Student: The target is a lysozyme from Vibrio, possibly just one domain of it: MHKITIHSSATPPTMNITARDIRQWHKARGWSDIGYHWIITRDGKLEAGRPMTKAGAHVKGHNTNNIGICLVGGTSPSGKPENNFTNPQWQTLQSSITLLSTIYNITPTKVYGHKDLNPNTACPSFNVKAWLNTHF

The starting nanobody, numbered sequentially along its chain, is: EVQLVESGGGVVQPGGSLRLSCAASGFTIIAYAMSWVRQAPGKGPEWVSRIMPLGNYTYYADSVKGRFTISRDNSKNTLYLQMNSLRPEDTALYYCARWLMESMTLESSSQGTLVTVSS

The two are predicted to dock like this:
């Protein structure tokens, strides 16, 4: 694993979903498993997704050696991009990036938001690089 | 090929009801968030309602809450909008769209169905 990419589930803040829910959505699309390696629920719990021994399915053309972390949330009820993540989610995100970066020797320059690798999306609804500059 | 075909529009008096349908092909509707959008004459698109994957969460614009109900029938691969207590301001072209959660984009290939509310 050489990089980390941060995503949102693109769901409203009132929608309290889990890794199990996202796995069902991705399987219903015909995927073999959930595309993200880790999911951070609205209450800040870190849940396991796809095994870390397997390439994710979260950024077309960039899935190899790329840890996918999904924050639940990221839109208004209408689907507009919105930074609406909770304080527990921010704490868990910072701890998770710190741990994974230490384990896999990933520098902060190799931590991305989805939109940093694909300009055609607003995911994860906040500027990951700016956030890193104030927290790492 | 992804296709969405709307039907059920028509002319109705204020206070009346209509049920719109959106038949989908080329994908499985349960796996996607689906939306209804409307465009009144001379105005830009207005989001009306959204149903999240697997059917457990629904959302409505304030202008239609309590009057409109979004639903789907996964066995028919079809999205619905039940519209009650219709008002002249509900007059618009209504179309459905597939929402792509990871890319946060709205995808539509449909012409819509016209709803006219007038006395």
């Amino acid at each position: 694993m050489h990089k980390i990419t941060i995503h949102s589930s693109a769901t409203p803040p009132t929608m309290n979903i889990t890794a199990r829910d996202i796995r069902q959505w991705h399987k219903a699309r015909g995927w073999s498993d959930i595309g993200y390696h880790w999911i951070i629920t609205r209450d800040g719990k870190l849940e396991a997704g796809r095994p870390m021994t397997k390439a994710g399915a979260h950024v077309k053309g960039h899935n190899t050696n790329n840890i996918g972390i999904c924050l639940v949330g990221g839109t208004s009820p209408s689907g507009k991009p919105e930074n609406n993540f909770t304080n527990p989610q921010w704490q868990t995100l910072q701890s998770s990036i710190t741990l994974l970066s230490t384990i896999y020797n990933i520098t902060p320059t190799k931590v991305y938001g989805h939109k940093d690798l694909n300009p055609n999306t607003a995911c994860p609804s906040f500027n990951v690089k700016a956030w890193l500059n104030t927290h790492f | 090929e992804v296709q969405l075909v709307e039907s059920g529009g028509g002319v109705v008096q204020p206070g009346g009801s209509l049920r719109l349908s959106c038949a989908a092909s080329g994908f499985t509707i349960i796996a996607y968030a689906m939306s209804w959008v409307r465009q009144a004459p001379g105005k830009g698109p207005e989001w009306v309602s959204r149903i999240m994957p697997l059917g457990n969460y629904t959302y409505y614009a304030d202008s239609v809450k309590g009057r409109f109900t979004i639903s789907r029938d996964n066995s028919k691969n079809t999205l619905y909008l039940q519209m009650n207590s219709l008002r002249p301001e509900d007059t618009a072209l209504y179309y459905c769209a597939r929402w792509l959660m990871e890319s946060m984009t709205l995808e539509s290939s449909s012409q819509g169905t016209l709803v006219t509310v007038s006395s």

Tutor: Every structure and outcome here reflects a computed picture of the interface, and none comes from an experiment.

Student: The binder's M101 rests against the target's W25. What does M101D do?

Tutor: The prediction hardly moves, so M101 stays. D101 forms a salt bridge with target R29, which may offset the lost packing against W25.

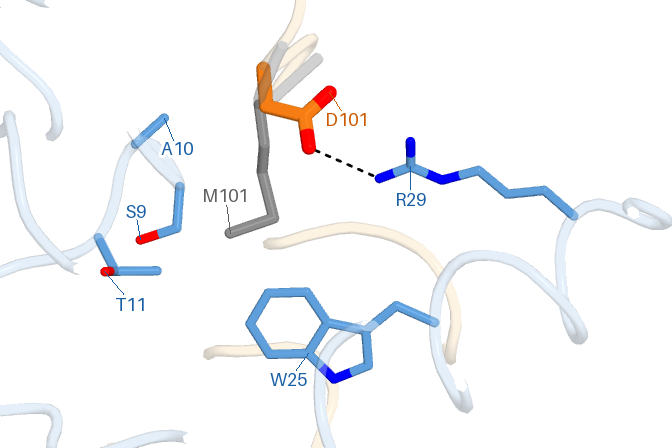
M101D near target W25 and R29, with the old side chain gray, the new one orange and target residues blue. Dashes in these pictures mark polar contacts in a single prediction; only those that persist from model to model count as bonds in the text.

Student: The binder's P53 also meets target W25. What about P53I?

Tutor: It comes out about level and is not kept. I53 still meets W25, so one nonpolar contact seems to replace another, while binder L54 shifts from target Q24 to D21.

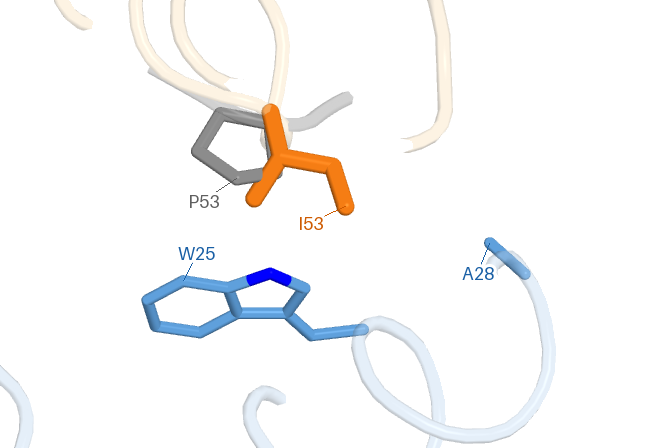
P53I beside target W25 and A28.

Student: Binder R50 only grazes the target loop from T75 to G79. How does R50H fare?

Tutor: It brings a large predicted loss, and the binder can no longer be placed reliably. Arginine's reach or charge may matter, though its faint contacts don't explain so large an effect.

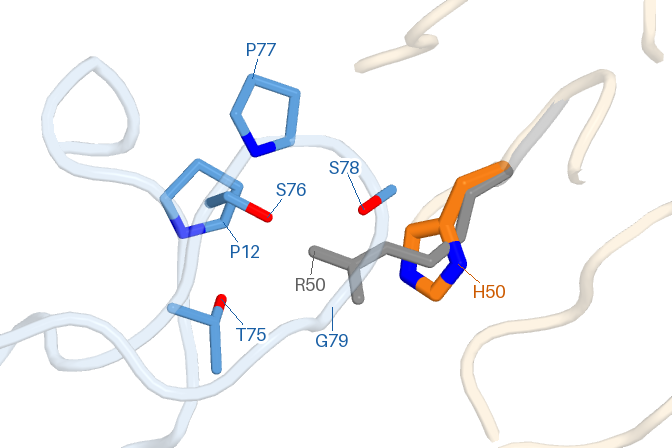
R50H laid onto the earlier design's pose, near target P12 and T75 to G79.

Student: Binder Y59 lies against target P12 and P77 and hydrogen-bonds to T14. What if Y59F is combined with R50L?

Tutor: The predicted loss is large, with no trustworthy binding arrangement. Phenylalanine lacks the hydroxyl for that hydrogen bond, and leucine lacks arginine's length and charge. Either could be responsible.

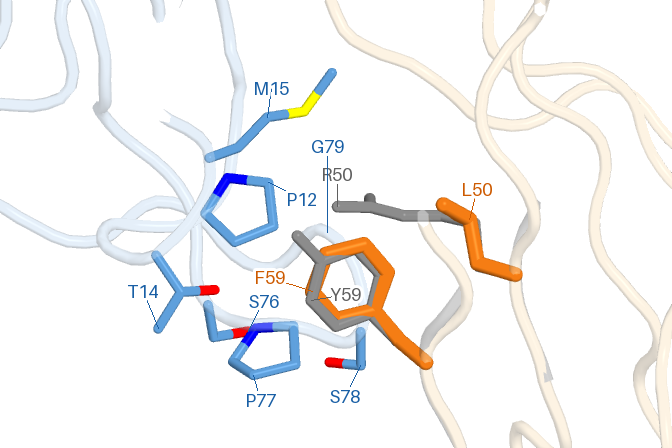
Y59F and R50L laid onto the earlier design's pose, near target P12, T14, P77 and S78.

Student: Binder Y57 touches target M15, while binder M104 nestles among target A10, P81, A122 and C123. And Y57T with M104G?

Tutor: This variant suffers a large predicted loss, and its placement is uncertain. Shrinking both side chains may remove more packing than this design can spare, but neither mutation can be blamed alone.

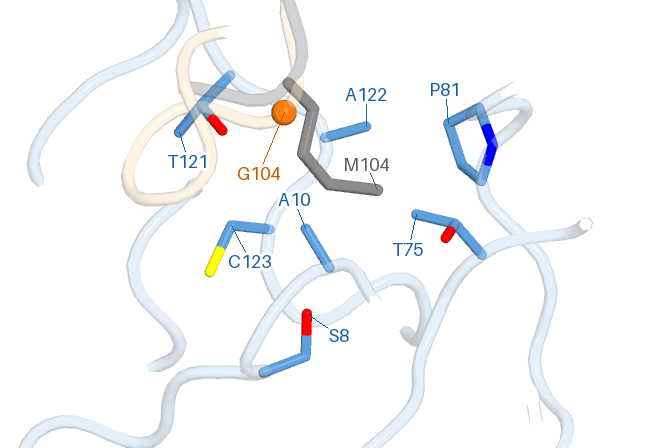
M104G among target A10, P81, A122 and C123.

Student: Binder S103 just brushes target N120, T121 and A122. What happens with S103Y?

Tutor: There is no clear predicted change, so serine stays. Y103 settles against target N120, while binder A31 loses its backbone hydrogen bond to target R29. The two effects may cancel.

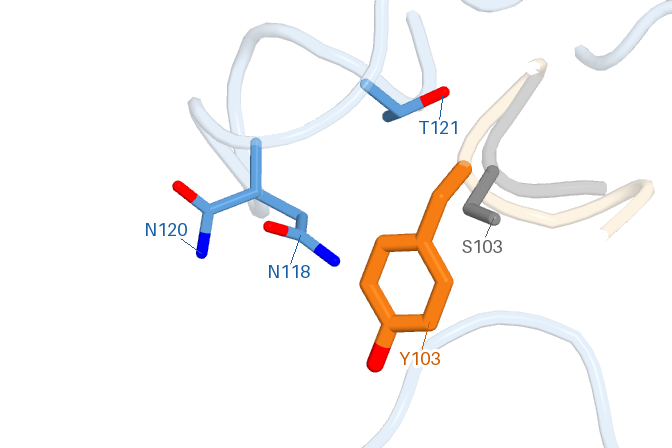
S103Y near target N118, N120 and T121.

Student: Binder L54 leans on Q24 and W25 in a target helix. What about L54I together with Y59K, at the tyrosine facing target P12, T14 and P77?

Tutor: A large predicted loss follows, leaving no dependable contacts to read. Flexible, charged lysine is probably a poor substitute for a ring lying against prolines, although isoleucine's different branching could contribute.

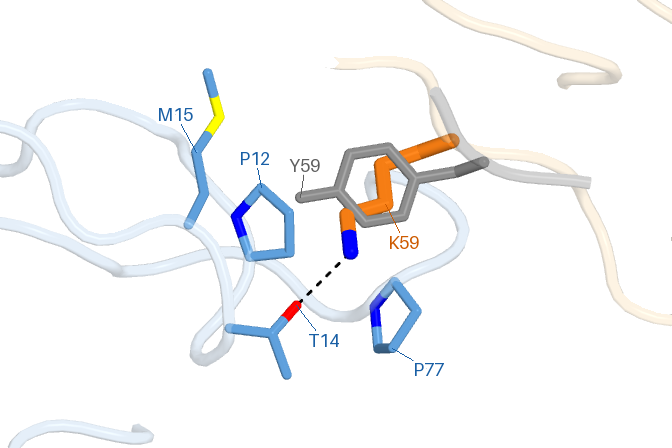
Y59K near target P12, T14, M15 and P77.

Student: Suppose that leucine changes by L54V, along with E102Q. Binder E102 has a backbone hydrogen bond to target T121.

Tutor: That gives a predicted loss. Q102 keeps the bond, and V54 touches target D21 and W25 but not Q24. The shorter side chain or the missing negative charge might be the cost.

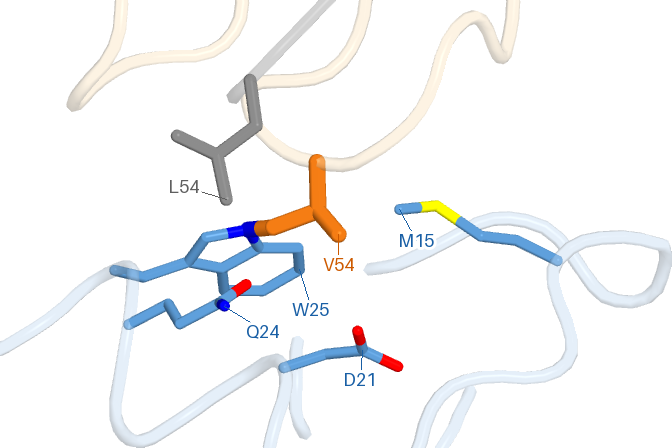
L54V beside target D21, Q24 and W25.

Student: What about E102W with M104W, changing both the residue bonded to target T121 and the one tucked against target A10, P81, A122 and C123?

Tutor: The pair yields a predicted loss. W104 adds contacts with target S8 and T75 and a hydrogen bond to T121, but W102 loses its backbone bond. Binder A31 also lets go of target R29, and binder L54 of target Q24, suggesting that the added bulk shifts the binder off the helix.

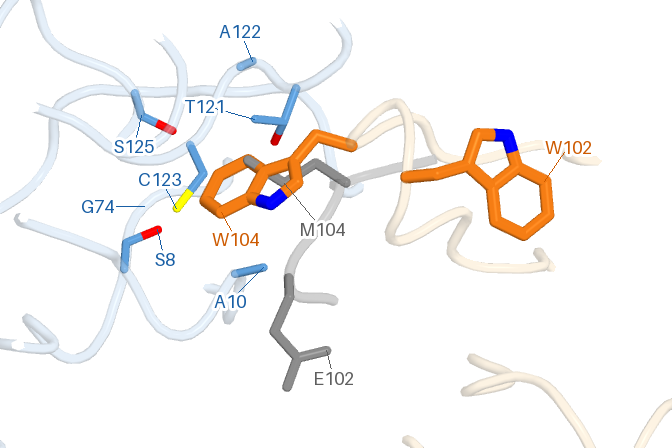
M104W and E102W near target S8, A10, T121, A122 and C123.

Student: Binder M52 sits against target P12 and M15. What does M52F do?

Tutor: It produces a predicted gain and becomes the best design so far. F52 keeps both contacts and adds target T11, while binder Y57 now reaches target I17. A broad, rigid ring probably fills this largely nonpolar patch better than methionine.

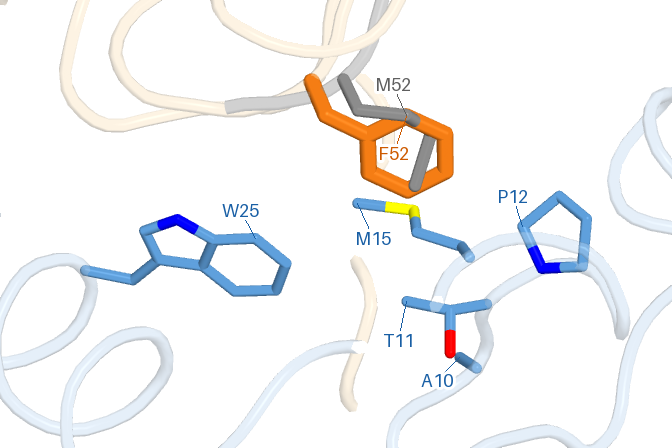
M52F against target T11, P12, M15 and W25.

Student: With F52 carried forward, binder Y57 touches target M15 and I17. How does Y57T do alone?

Tutor: About the same as the best design so far, so tyrosine stays. T57 holds on to M15 but not I17, and binder A31 loses its backbone bond to target R29. The ring at 57 seems dispensable in this setting.

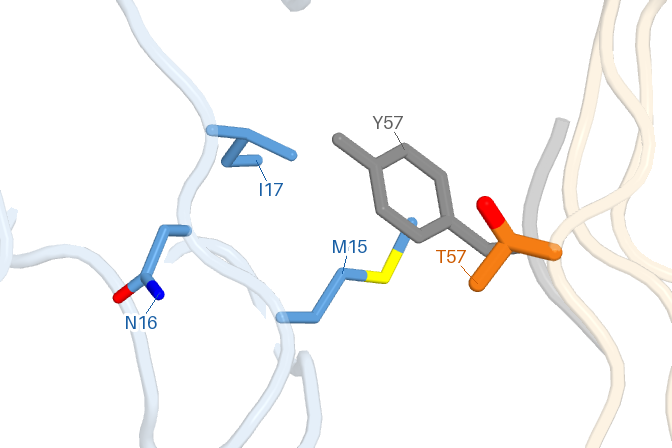
Y57T near target M15, N16 and I17.

Student: Binder Y59 now contacts target P12, M15 and P77 and still hydrogen-bonds to T14. And Y59W?

Tutor: The result is a predicted loss. W59 lies against P12, T14 and M15, without the hydrogen bond or the P77 contact. Being aromatic is apparently not enough, and tyrosine's shape and hydroxyl may both count.

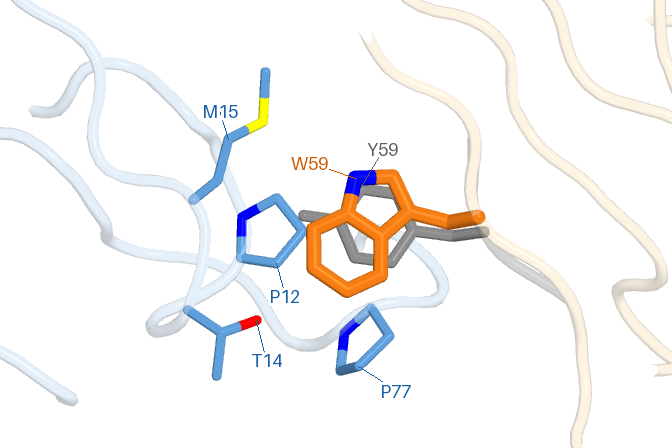
Y59W near target P12, T14, M15 and P77.

Student: In this design binder R50 presses against target S78. What does R50H do here?

Tutor: It again causes a large predicted loss. H50 only skims target P77, and a new contact between binder M101 and target S9 doesn't compensate. Histidine is probably too short to engage the loop as arginine does.

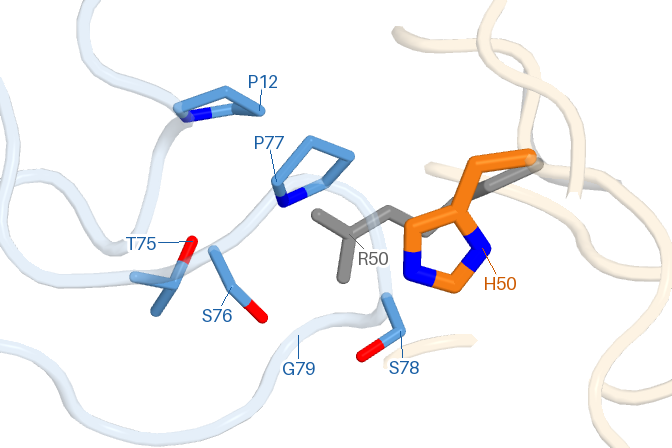
R50H near target P12 and T75 to G79.

Student: Binder Y32 rests on target R29, and binder F52 on target T11, P12 and M15. What about Y32W with F52N?

Tutor: They bring a large predicted loss, and no convincing complex emerges. Small, polar asparagine likely gives up the ring's nonpolar packing, but the bulkier W32 may share the blame.

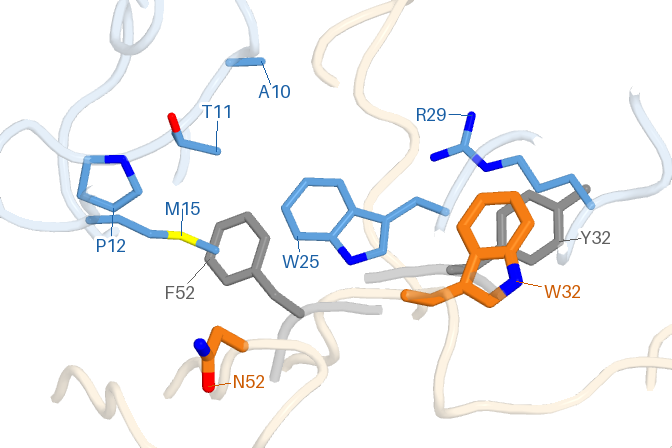
F52N and Y32W near target T11, P12, M15, W25 and R29.

Student: Binder S103 still only brushes target N120 to A122, and binder M104 contacts target A10, T75, P81, A122 and C123. What comes of S103D with M104G?

Tutor: The prediction is essentially unchanged, and neither mutation is kept. G104 gives up nearly all that packing, and D103 replaces binder E102 in the backbone bond to target T121. New hydrogen bonds join binder P53, Y57 and E102 to target W25, N16 and H26, respectively, and may make up for the missing methionine.

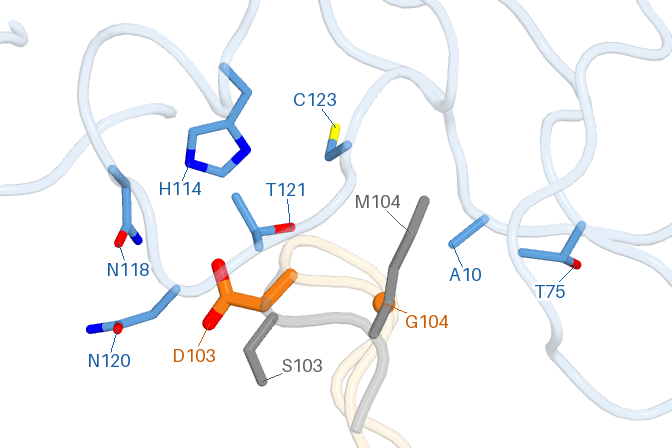
M104G and S103D near target A10, T75, N120, T121 and C123.

Student: From those same starting contacts, what about S103R with M104F?

Tutor: Neither a gain nor a loss is predicted, so the best design so far stands. F104 meets the same target residues as methionine, and R103 only grazes target N120 and T121. The site seems to accept either nonpolar side chain at 104.

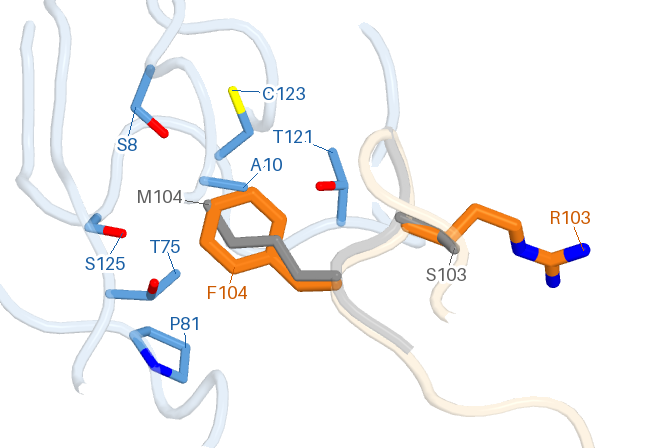
M104F and S103R near target A10, T75, P81, T121 and C123.

Student: And if S103R, at that lightly touching serine, is paired with Y32E, at the tyrosine resting on target R29?

Tutor: This variant shows a predicted gain, and both mutations are kept. E32 makes scant contact with R29, as does R103 with target N120 to A122. Binder P53 gains a backbone hydrogen bond to target W25, while binder A31 loses its hold on R29. These contacts don't readily explain the gain. Glutamate may suit the nearby positive charge, but neither mutation appears alone, so neither can take the credit.

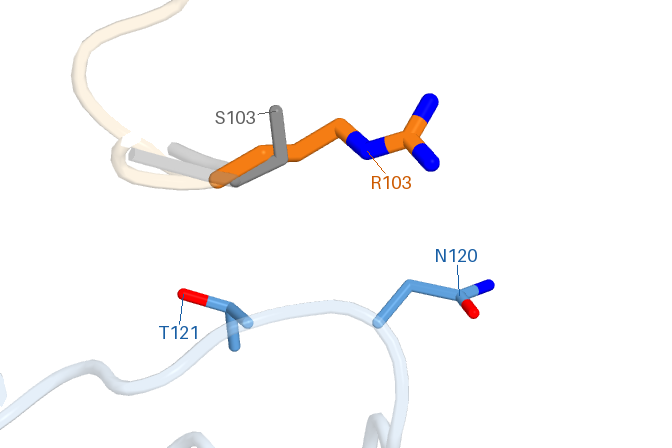
S103R beside target N120 and T121.

Student: Which design is best overall?

Tutor: The one carrying Y32E, M52F and S103R, a large predicted gain over the start, with a confidently modelled interface: EVQLVESGGGVVQPGGSLRLSCAASGFTIIAEAMSWVRQAPGKGPEWVSRIFPLGNYTYYADSVKGRFTISRDNSKNTLYLQMNSLRPEDTALYYCARWLMERMTLESSSQGTLVTVSS

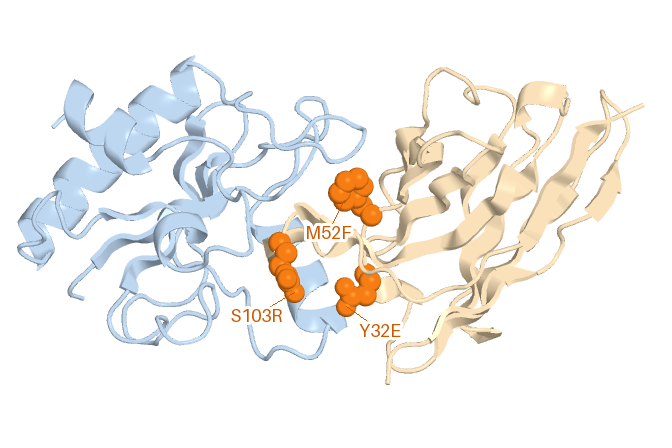
The whole final complex, with the target pale blue, the binder pale orange and the side chains changed by Y32E, M52F and S103R as orange spheres.

Student: So what does this target want from a binder?

Tutor: The predictions favor phenylalanine at binder position 52, covering target T11, P12, M15 and W25. It is the only mutation to give a predicted gain by itself. They also favor arginine at 50, which in the final model hydrogen-bonds to the backbone of target P77 and S78, residues that binder W47 also touches. At 59 they favor tyrosine, with its ring on target P12 and a hydrogen bond to T14. Every variant altering 50 or 59 shows a predicted loss.

Binder P53, L54 and M101 give target W25 nonpolar neighbors, and binder E102 links to target R29 by a salt bridge and to T121 by a backbone bond. E32 and R103 are favored as a pair. Positions 53, 57, 101 and 103 each tolerate a substitution, while tolerance at 104 appears to depend on the surrounding residues.

The predictions argue against histidine at 50 and tryptophan at 59. Less certainly, since the evidence comes from paired mutations, they also discourage a small polar residue at 52, valine or isoleucine at 54, and tryptophans at both 102 and 104.